A tryptophan on a surface loop is the most distinctive residue of this site on the Clostridium esterase TesA, which also offers tyrosines, methionines and a few charged side chains. The binder is a helical miniprotein of 63 residues. All structures and effects on binding described here come from computation, and none has been measured.

Target sequence: MKIVCIGDSLTYGYMVDNPNRWTQLCEDKYNIDFINKGKLGDTTAGMMYRFYEDVVLQKPAICIIMGGTNDFLMNSNLNNVEDNIMTMIEEGMNNNINMIIGIQPPVIPSMAKALWASEVNYEIINQKLLHYRDWCINFSSEINIPYIDFYNRIKSEISIETPNKLYIDGVHVNIKGHKLMAEAVFEALNPII

Starting binder: DEDFDLEEQYEELEDFVNLEEFREAFEEFAEENPDLSKQRAFLIFTHQYFRENLGIEALFDLI

Computed backbone of the complex, before any changes:
């Protein structure tokens, strides 16, 4: 059995060594290949460009798709991201791949403003991510596919801990955050595999 | 600190920077900032390097 994870830096594991990335933690737990097709800087349009080669030709049993954070940082609207994700999911399903939506965690505005571009309104980014999460849950229910709620898994821990215990830079999670993301995958995949 | 493999992190950046130049500059930065952990020094330096040498737009290529 082979699982492909397609996405951006949140799938790649920016600034986290491979043994500690959530994809590797999942591979270690299940003894199943979790092929990491995360790409730094990628948008949903960029993911569409490579979806056939990186996902369809790999013929995985499962594909976990997570994207849109870079689109929102580039001021793309919700509808464009939703349409691109939907298109890739339909292509995967038409090729007999079990598609799962990964819902990316929020950003931490104070940290992101300090360590990335200060002119971006990260509260607006979080508003878009929250609305995108609502769309993911409704869409996945409508077409009867699973979702993995990384957003809620990480956000629920922020209310207990200071954000710097889970985030490196306000966008990317640290080793503890990656462990929480892997646990969210375990919750979603244990009933299926 | 001991869980942060600098060689793996340098390889991550090979498509964006000249690794020999980047490594030399980072080593100088790290020597000047001994109170920072390896991970923290690498994060701060990398974002600074991208801003100063590649521009702010290139910084978002890391997300």
């Amino acid at each position: 059995m082979k699982i492909v994870c397609i996405g951006d830096s949140l799938t790649y594991g920016y600034m986290v060594d491979n043994p500690n990335r959530w994809t590797q933690l999942c591979e270690d737990k299940y003894n199943i290949d979790f092929i990491n097709k995360g790409k730094l800087g990628d948008t949903t349009a960029g993911m569409m460009y490579r979806f056939y080669e990186d996902v369809v030709l790999q013929k995985p049993a499962i594909c976990i798709i997570m994207g849109g954070t870079n689109d929102f940082l580039m001021n793309s609207n919700l509808n464009n991201v939703e349409d691109n994700i939907m298109t890739m999911i339909e292509e995967g399903m038409n090729n007999n791949i079990n598609m799962i939506i990964g819902i990316q965690p929020p950003v931490i505005p104070s940290m992101a403003k300090a360590l990335w571009a200060s002119e971006v309104n990260y509260e607006i980014i979080n508003q878009k991510l929250l609305h995108y999460r609502d769309w993911c849950i409704n869409f996945s229910s409508e077409i009867n596919i699973p979702y993995i709620d990384f957003y809620n898994r990480i956000k629920s821990e922020i209310s207990i801990e200071t954000p710097n215990k889970l985030y490196i830079d306000g966008v990317h999670v640290n080793i503890k955050g990656h462990k929480l993301m892997a646990e969210a995958v375990f919750e979603a995949l244990n009933p299926i595999i | 600190d001991e869980d942060f493999d600098l060689e793996e992190q340098y390889e991550e950046l090979e498509d964006f920077v000249n690794l020999e130049e980047f490594r030399e500059a980072f080593e100088e930065f790290a020597e000047e900032n001994p109170d920072l952990s390896k991970q923290r020094a690498f994060l701060i330096f990398t974002h600074q390097y991208f801003r100063e040498n590649l521009g702010i737009e290139a910084l978002f290529d890391l997300i």

Each round is compared with the parent, the best design up to that point.

## Round 1: Q39S

Q39S is predicted to be harmless, leaving binding about the same. In the binder's third helix, Gln39 hydrogen-bonds to the backbone of target Met15, which the shorter serine only grazes. Elsewhere, binder Glu8 loses a hydrogen bond and binder Glu12 gains a salt bridge to target Arg21, so the changes may offset each other. The parent stays.

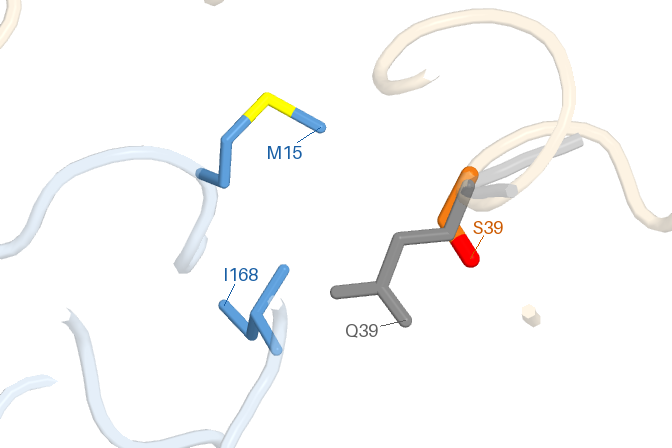
Q39S beside target Met15 and Ile168, with the old side chain in gray, the new one in orange and target residues in blue. These views use one predicted model apiece and draw its polar contacts as dashes; the text counts only contacts that most of the models share.

## Round 2: H47I

H47I is predicted to strengthen binding. His47, also in the third helix, hydrogen-bonds to target Tyr14 and the backbone of Leu115 while resting against Trp116. Isoleucine gives up those bonds and packs against both Leu115 and Trp116. A few contacts elsewhere also disappear, which suggests that hydrophobic fit here is worth more than the polar interactions. This design becomes the parent.

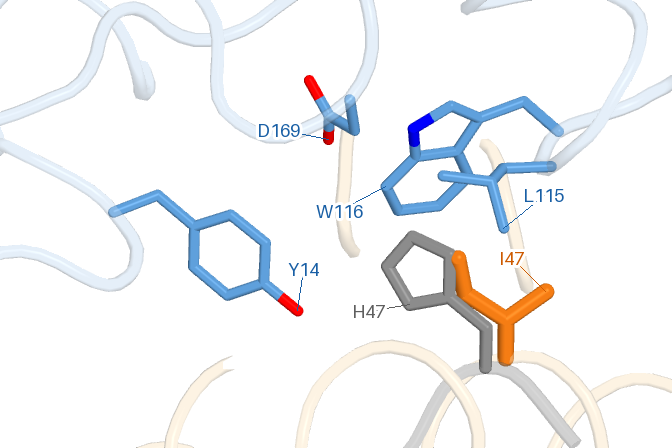
H47I with target Tyr14, Leu115, Trp116 and Asp169.

## Round 3: E8D, L43F, L59F

With E8D, L43F and L59F together, predicted binding is far weaker. In the parent, Glu8 forms a salt bridge with target Arg21, Leu43 lies against Met15, and Leu59 against Trp116. The variant has no reliable bound structure. A shortened acid or crowding by the new rings could be responsible, but the effects cannot be separated. All three are dropped.

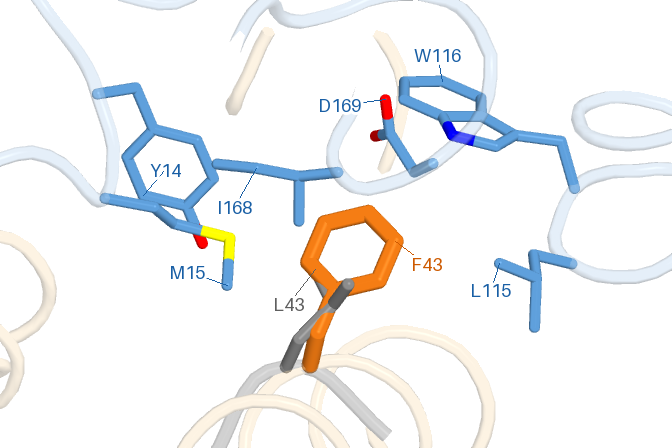
L43F among target Tyr14, Met15, Leu115, Trp116, Ile168 and Asp169.

## Round 4: L13I, R51K, I56P

The modelled interface improves with L13I, R51K and I56P. Binder position 13 has no lasting target contact before or after. Arg51 hydrogen-bonds to the backbone of target Trp116, whereas lysine bonds to that of Leu115. Proline in the fourth helix loses the contact of Ile56 with target Ala117, and binder Leu43 gains one with Tyr14. These shifts do not clearly explain the gain or single out a substitution. All three are carried forward.

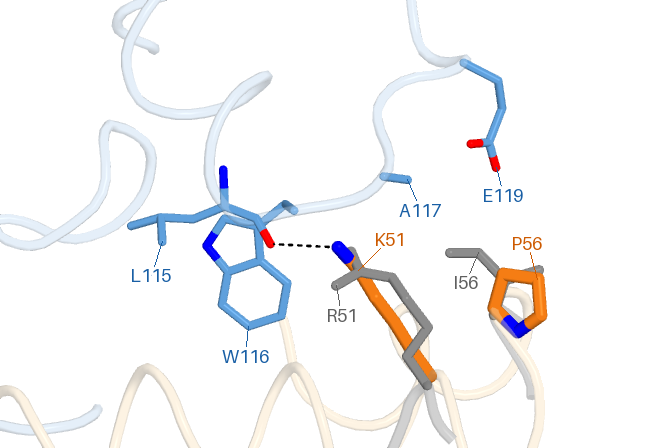
R51K and I56P near target Leu115, Trp116, Ala117 and Glu119.

## Round 5: F60Y

F60Y leaves predicted binding essentially unchanged. Either ring, projecting from the fourth helix, covers target Leu73 and Met74, and tyrosine adds a hydrogen bond to Glu119. That bond may merely replace ones made with water. The parent keeps Phe60.

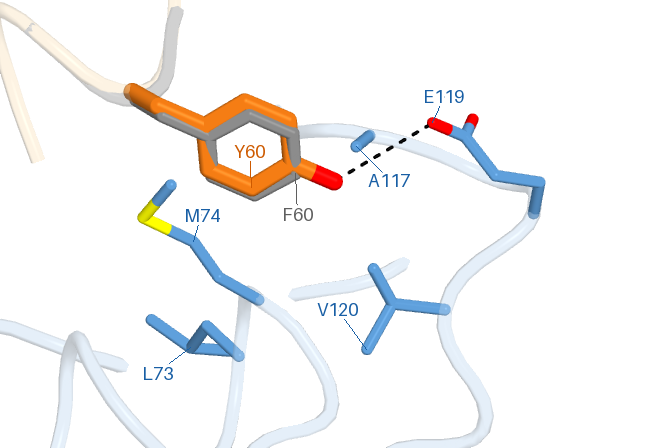
F60Y with target Leu73, Met74, Ala117, Glu119 and Val120.

## Round 6: R40E, K51E, L62M

R40E, K51E and L62M are together predicted to weaken binding greatly. Binder Arg40 and Lys51 hydrogen-bond to the backbone of target Ile168 and Leu115 respectively, and Leu62 touches Tyr14 and Trp116. The variant cannot be placed with confidence. Glutamate cannot donate hydrogen bonds to backbone carbonyls, a plausible cause, though nothing here isolates it. The set is discarded.

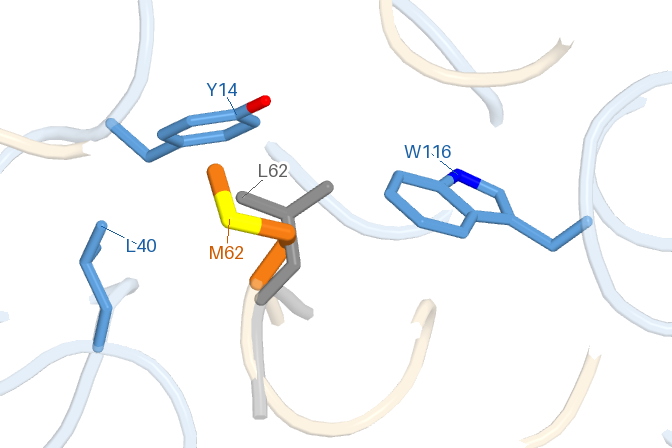
L62M near target Tyr14, Leu40 and Trp116.

## Round 7: L62M

L62M alone is predicted to bind more weakly. Near the binder's C-terminus, methionine meets the same target rings as leucine, Tyr14 and Trp116, so the contacts do not explain the loss. Leucine's branched shape may fit better. The loss is smaller than in round 6, suggesting that one or both charge reversals added harm there. Leu62 stays.

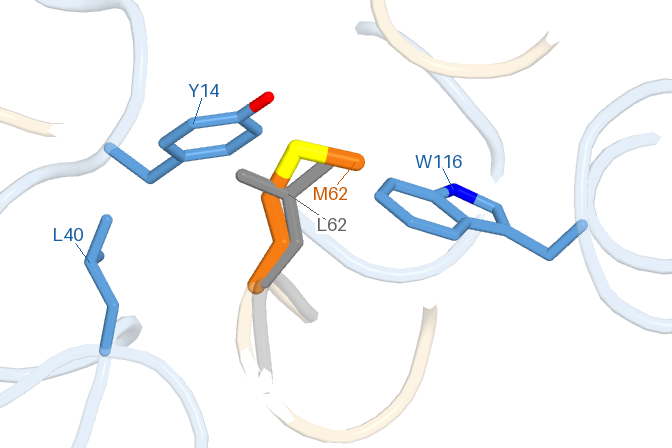
L62M against target Tyr14 and Trp116, with Leu40 nearby.

## Round 8: R40L, I47L, I63V

The modelled interface deteriorates sharply with R40L, I47L and I63V, and no dependable complex emerges. Leucine cannot make the side-chain hydrogen bond of binder Arg40, and at position 47 it changes the shape presented to target Leu115 and Trp116. Valine shortens the terminal Ile63, which nestles among target Leu73, Trp116 and Val171 while its backbone bonds to Ser9 and Gly41. Any of these could matter, and none is kept.

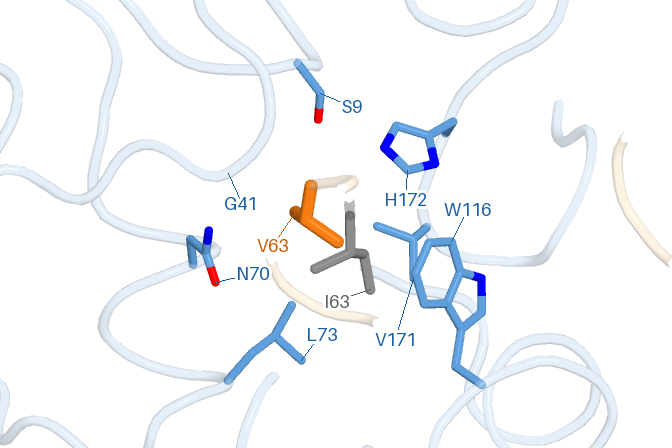
I63V among target Ser9, Gly41, Asn70, Leu73, Trp116, Val171 and His172.

## Round 9: L43M

L43M is predicted to be harmful. In the third helix, methionine retains leucine's contacts with target Tyr14 and Met15 and extends to Ile168 and Asp169. The extra reach does not pay, perhaps because a flexible chain must be ordered or because it shields the aspartate from water. Leu43 stays.

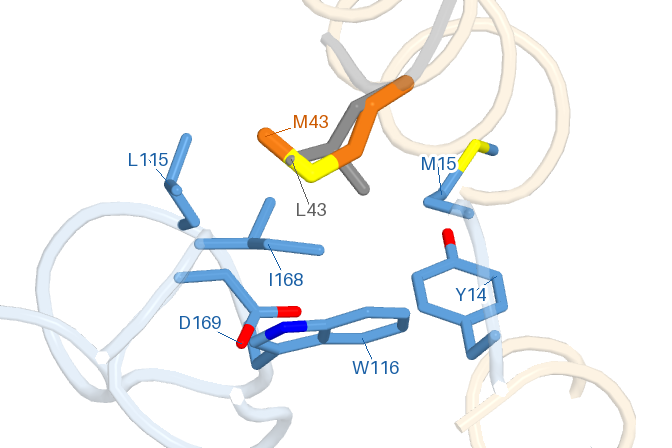
L43M with target Tyr14, Met15, Leu115, Trp116, Ile168 and Asp169.

## Round 10: L62V

Predicted binding is weaker with L62V. Valine still touches target Trp116 but no longer reaches Tyr14. Binder Glu8 also moves away from the like-charged target Asp17, without rescuing the result. Taken with round 7, this suggests that position 62 needs both the length and the shape of leucine, which is retained.

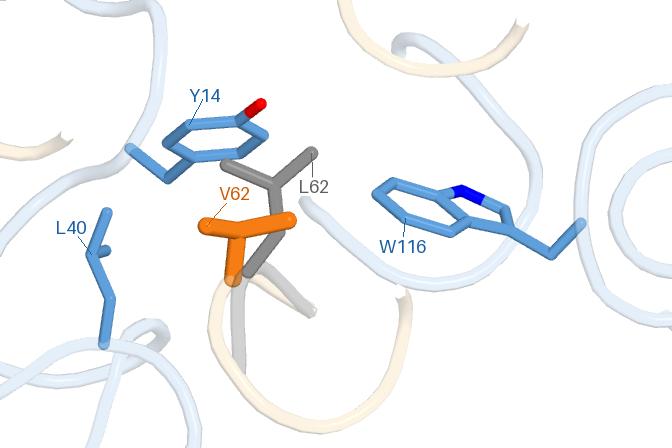
L62V near target Tyr14, Leu40 and Trp116.

## Round 11: Q9V, E12F, K51Y

The combination of Q9V, E12F and K51Y is predicted to bind far more weakly. In the parent's first helix, Gln9 lies against target Met15, and Glu12 hydrogen-bonds to target Tyr12 while touching Leu40. Binder Lys51 bonds to the Leu115 backbone. The variant has no trustworthy placement, so ring bulk, lost hydrogen bonds and valine's poor helix propensity all remain possible causes. The parent is unchanged.

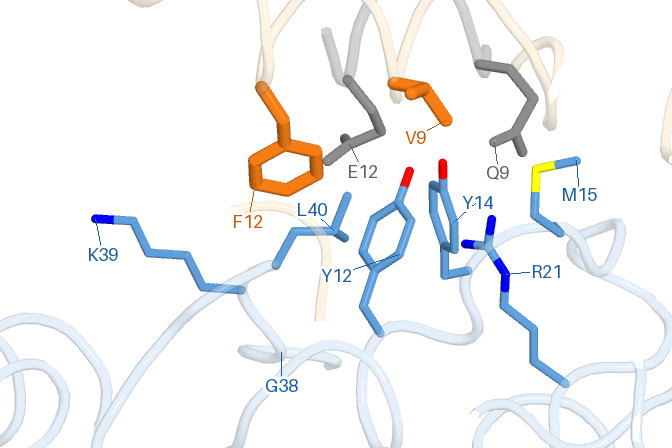
E12F and Q9V with target Tyr12, Tyr14, Met15, Arg21, Gly38, Lys39 and Leu40.

## Round 12: F4L, I47W, F60M

F4L, I47W and F60M are jointly predicted to be very harmful, leaving the bound arrangement uncertain. The set removes the binder's rings from target Met15 (Phe4) and from Leu73 and Met74 (Phe60). It also puts a much larger side chain where Ile47 meets Leu115 and Trp116. Lost packing or crowding could account for the result, and the set is dropped.

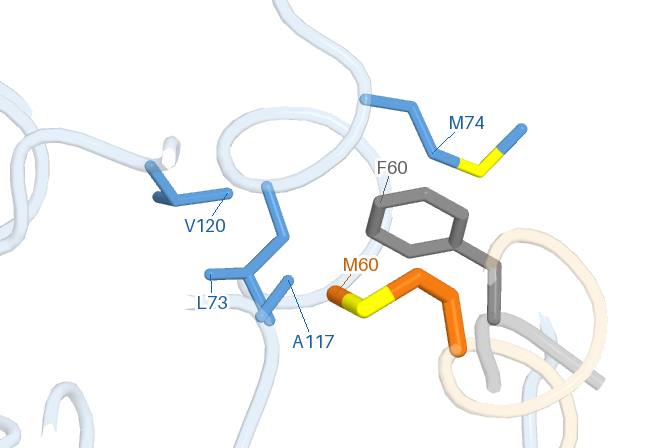
F60M near target Leu73, Met74, Ala117 and Val120.

## Round 13: R40Y

R40Y by itself is predicted to weaken binding greatly. Tyrosine only brushes target Leu115 and Ile168, and arginine's hydrogen bond to the Ile168 backbone is gone. Binder Lys51 also loses its bond to Leu115, and Leu43 its contact with Tyr14, while new contacts at Glu12 and Ile63 fail to compensate. Arg40 appears to anchor the third helix, which would also fit rounds 6 and 8. It stays.

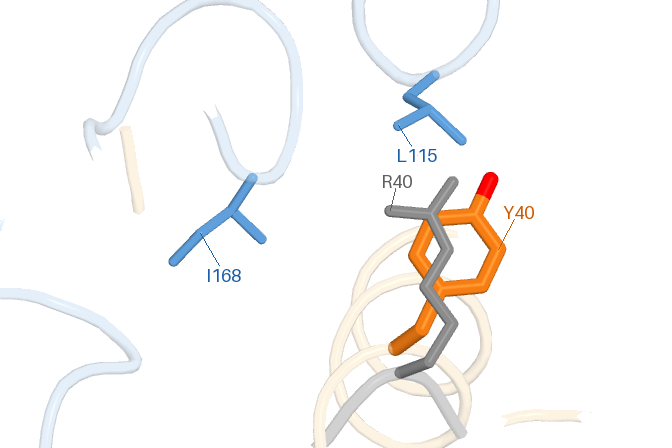
R40Y beside target Leu115 and Ile168.

## Round 14: E12L

With E12L, the design is predicted to bind more tightly. Leucine gives up glutamate's hydrogen bond to target Tyr12, keeps the packing against Tyr12 and Leu40, and adds Tyr14. This largely nonpolar patch probably suits an aliphatic side chain better than a charge. Phenylalanine was tried here only alongside other substitutions, so its own effect is unknown. Leu12 joins the parent.

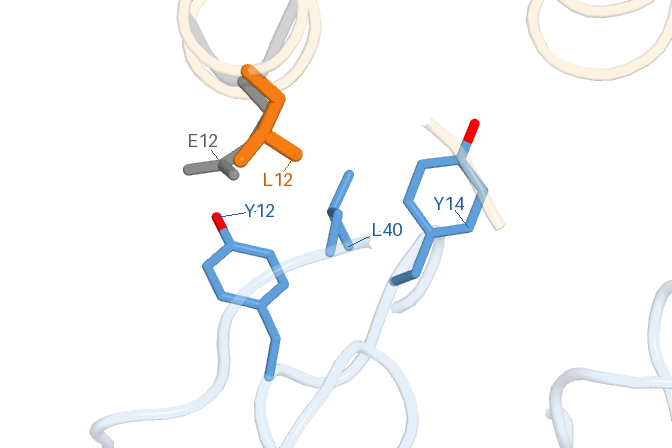
E12L against target Tyr12, Tyr14 and Leu40.

## Round 15: L19V, E28A, F42I

L19V, E28A and F42I together are predicted to be helpful. Positions 19 and 28, in the binder's second helix, make no persistent target contact, and Ile42 rests on target Met15 as Phe42 did. Binder Glu8 gains packing against target Tyr12 and Gln9 against Met15, while Leu43 loses Tyr14. The helices may settle slightly differently, but no single substitution can be credited. All three are kept.

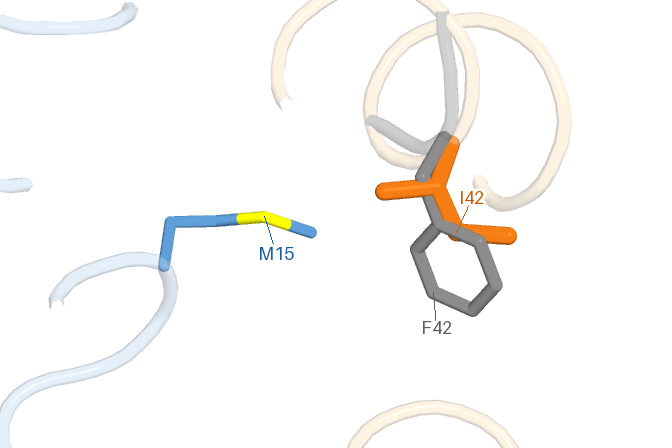
F42I beside target Met15.

## What the target wants

The best design comes from round 15 and carries E12L, L13I, L19V, E28A, F42I, H47I, R51K and I56P. Its interface is modelled with confidence, and its predicted binding is far stronger than that of the starting design.

Final binder: DEDFDLEEQYELIEDFVNVEEFREAFEAFAEENPDLSKQRAILIFTIQYFKENLGPEALFDLI

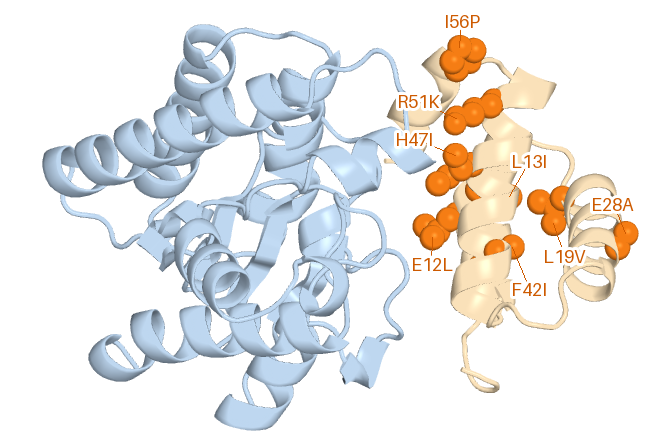
The final complex, with the target in pale blue, the binder in pale orange and side chains that differ from the start as orange spheres.

The predictions favor medium-sized, branched hydrophobic side chains against the target's aromatic residues: Ile47 on Leu115 and Trp116, Leu62 on Tyr14 and Trp116, and Leu12 on Tyr12, Tyr14 and Leu40. Binder Phe4, Ile42 and Leu43 surround target Met15, while Leu59 and Ile63 add to the cover of Trp116, although among these only Leu43 is tested alone. At binder position 60, either phenylalanine or tyrosine suits target Leu73 and Met74.

Among polar contacts, the predictions most clearly favor Arg40, which bonds to the target's Ile168 backbone. Lys51 plays a similar role at Leu115, on less direct evidence, whereas the hydrogen bond of Gln39 appears dispensable. They argue against replacing Arg40, against methionine at 43 or 62, and against shortening Leu62. An added contact or hydrogen bond does not by itself improve predicted binding here, and the shape of the fit seems to matter more.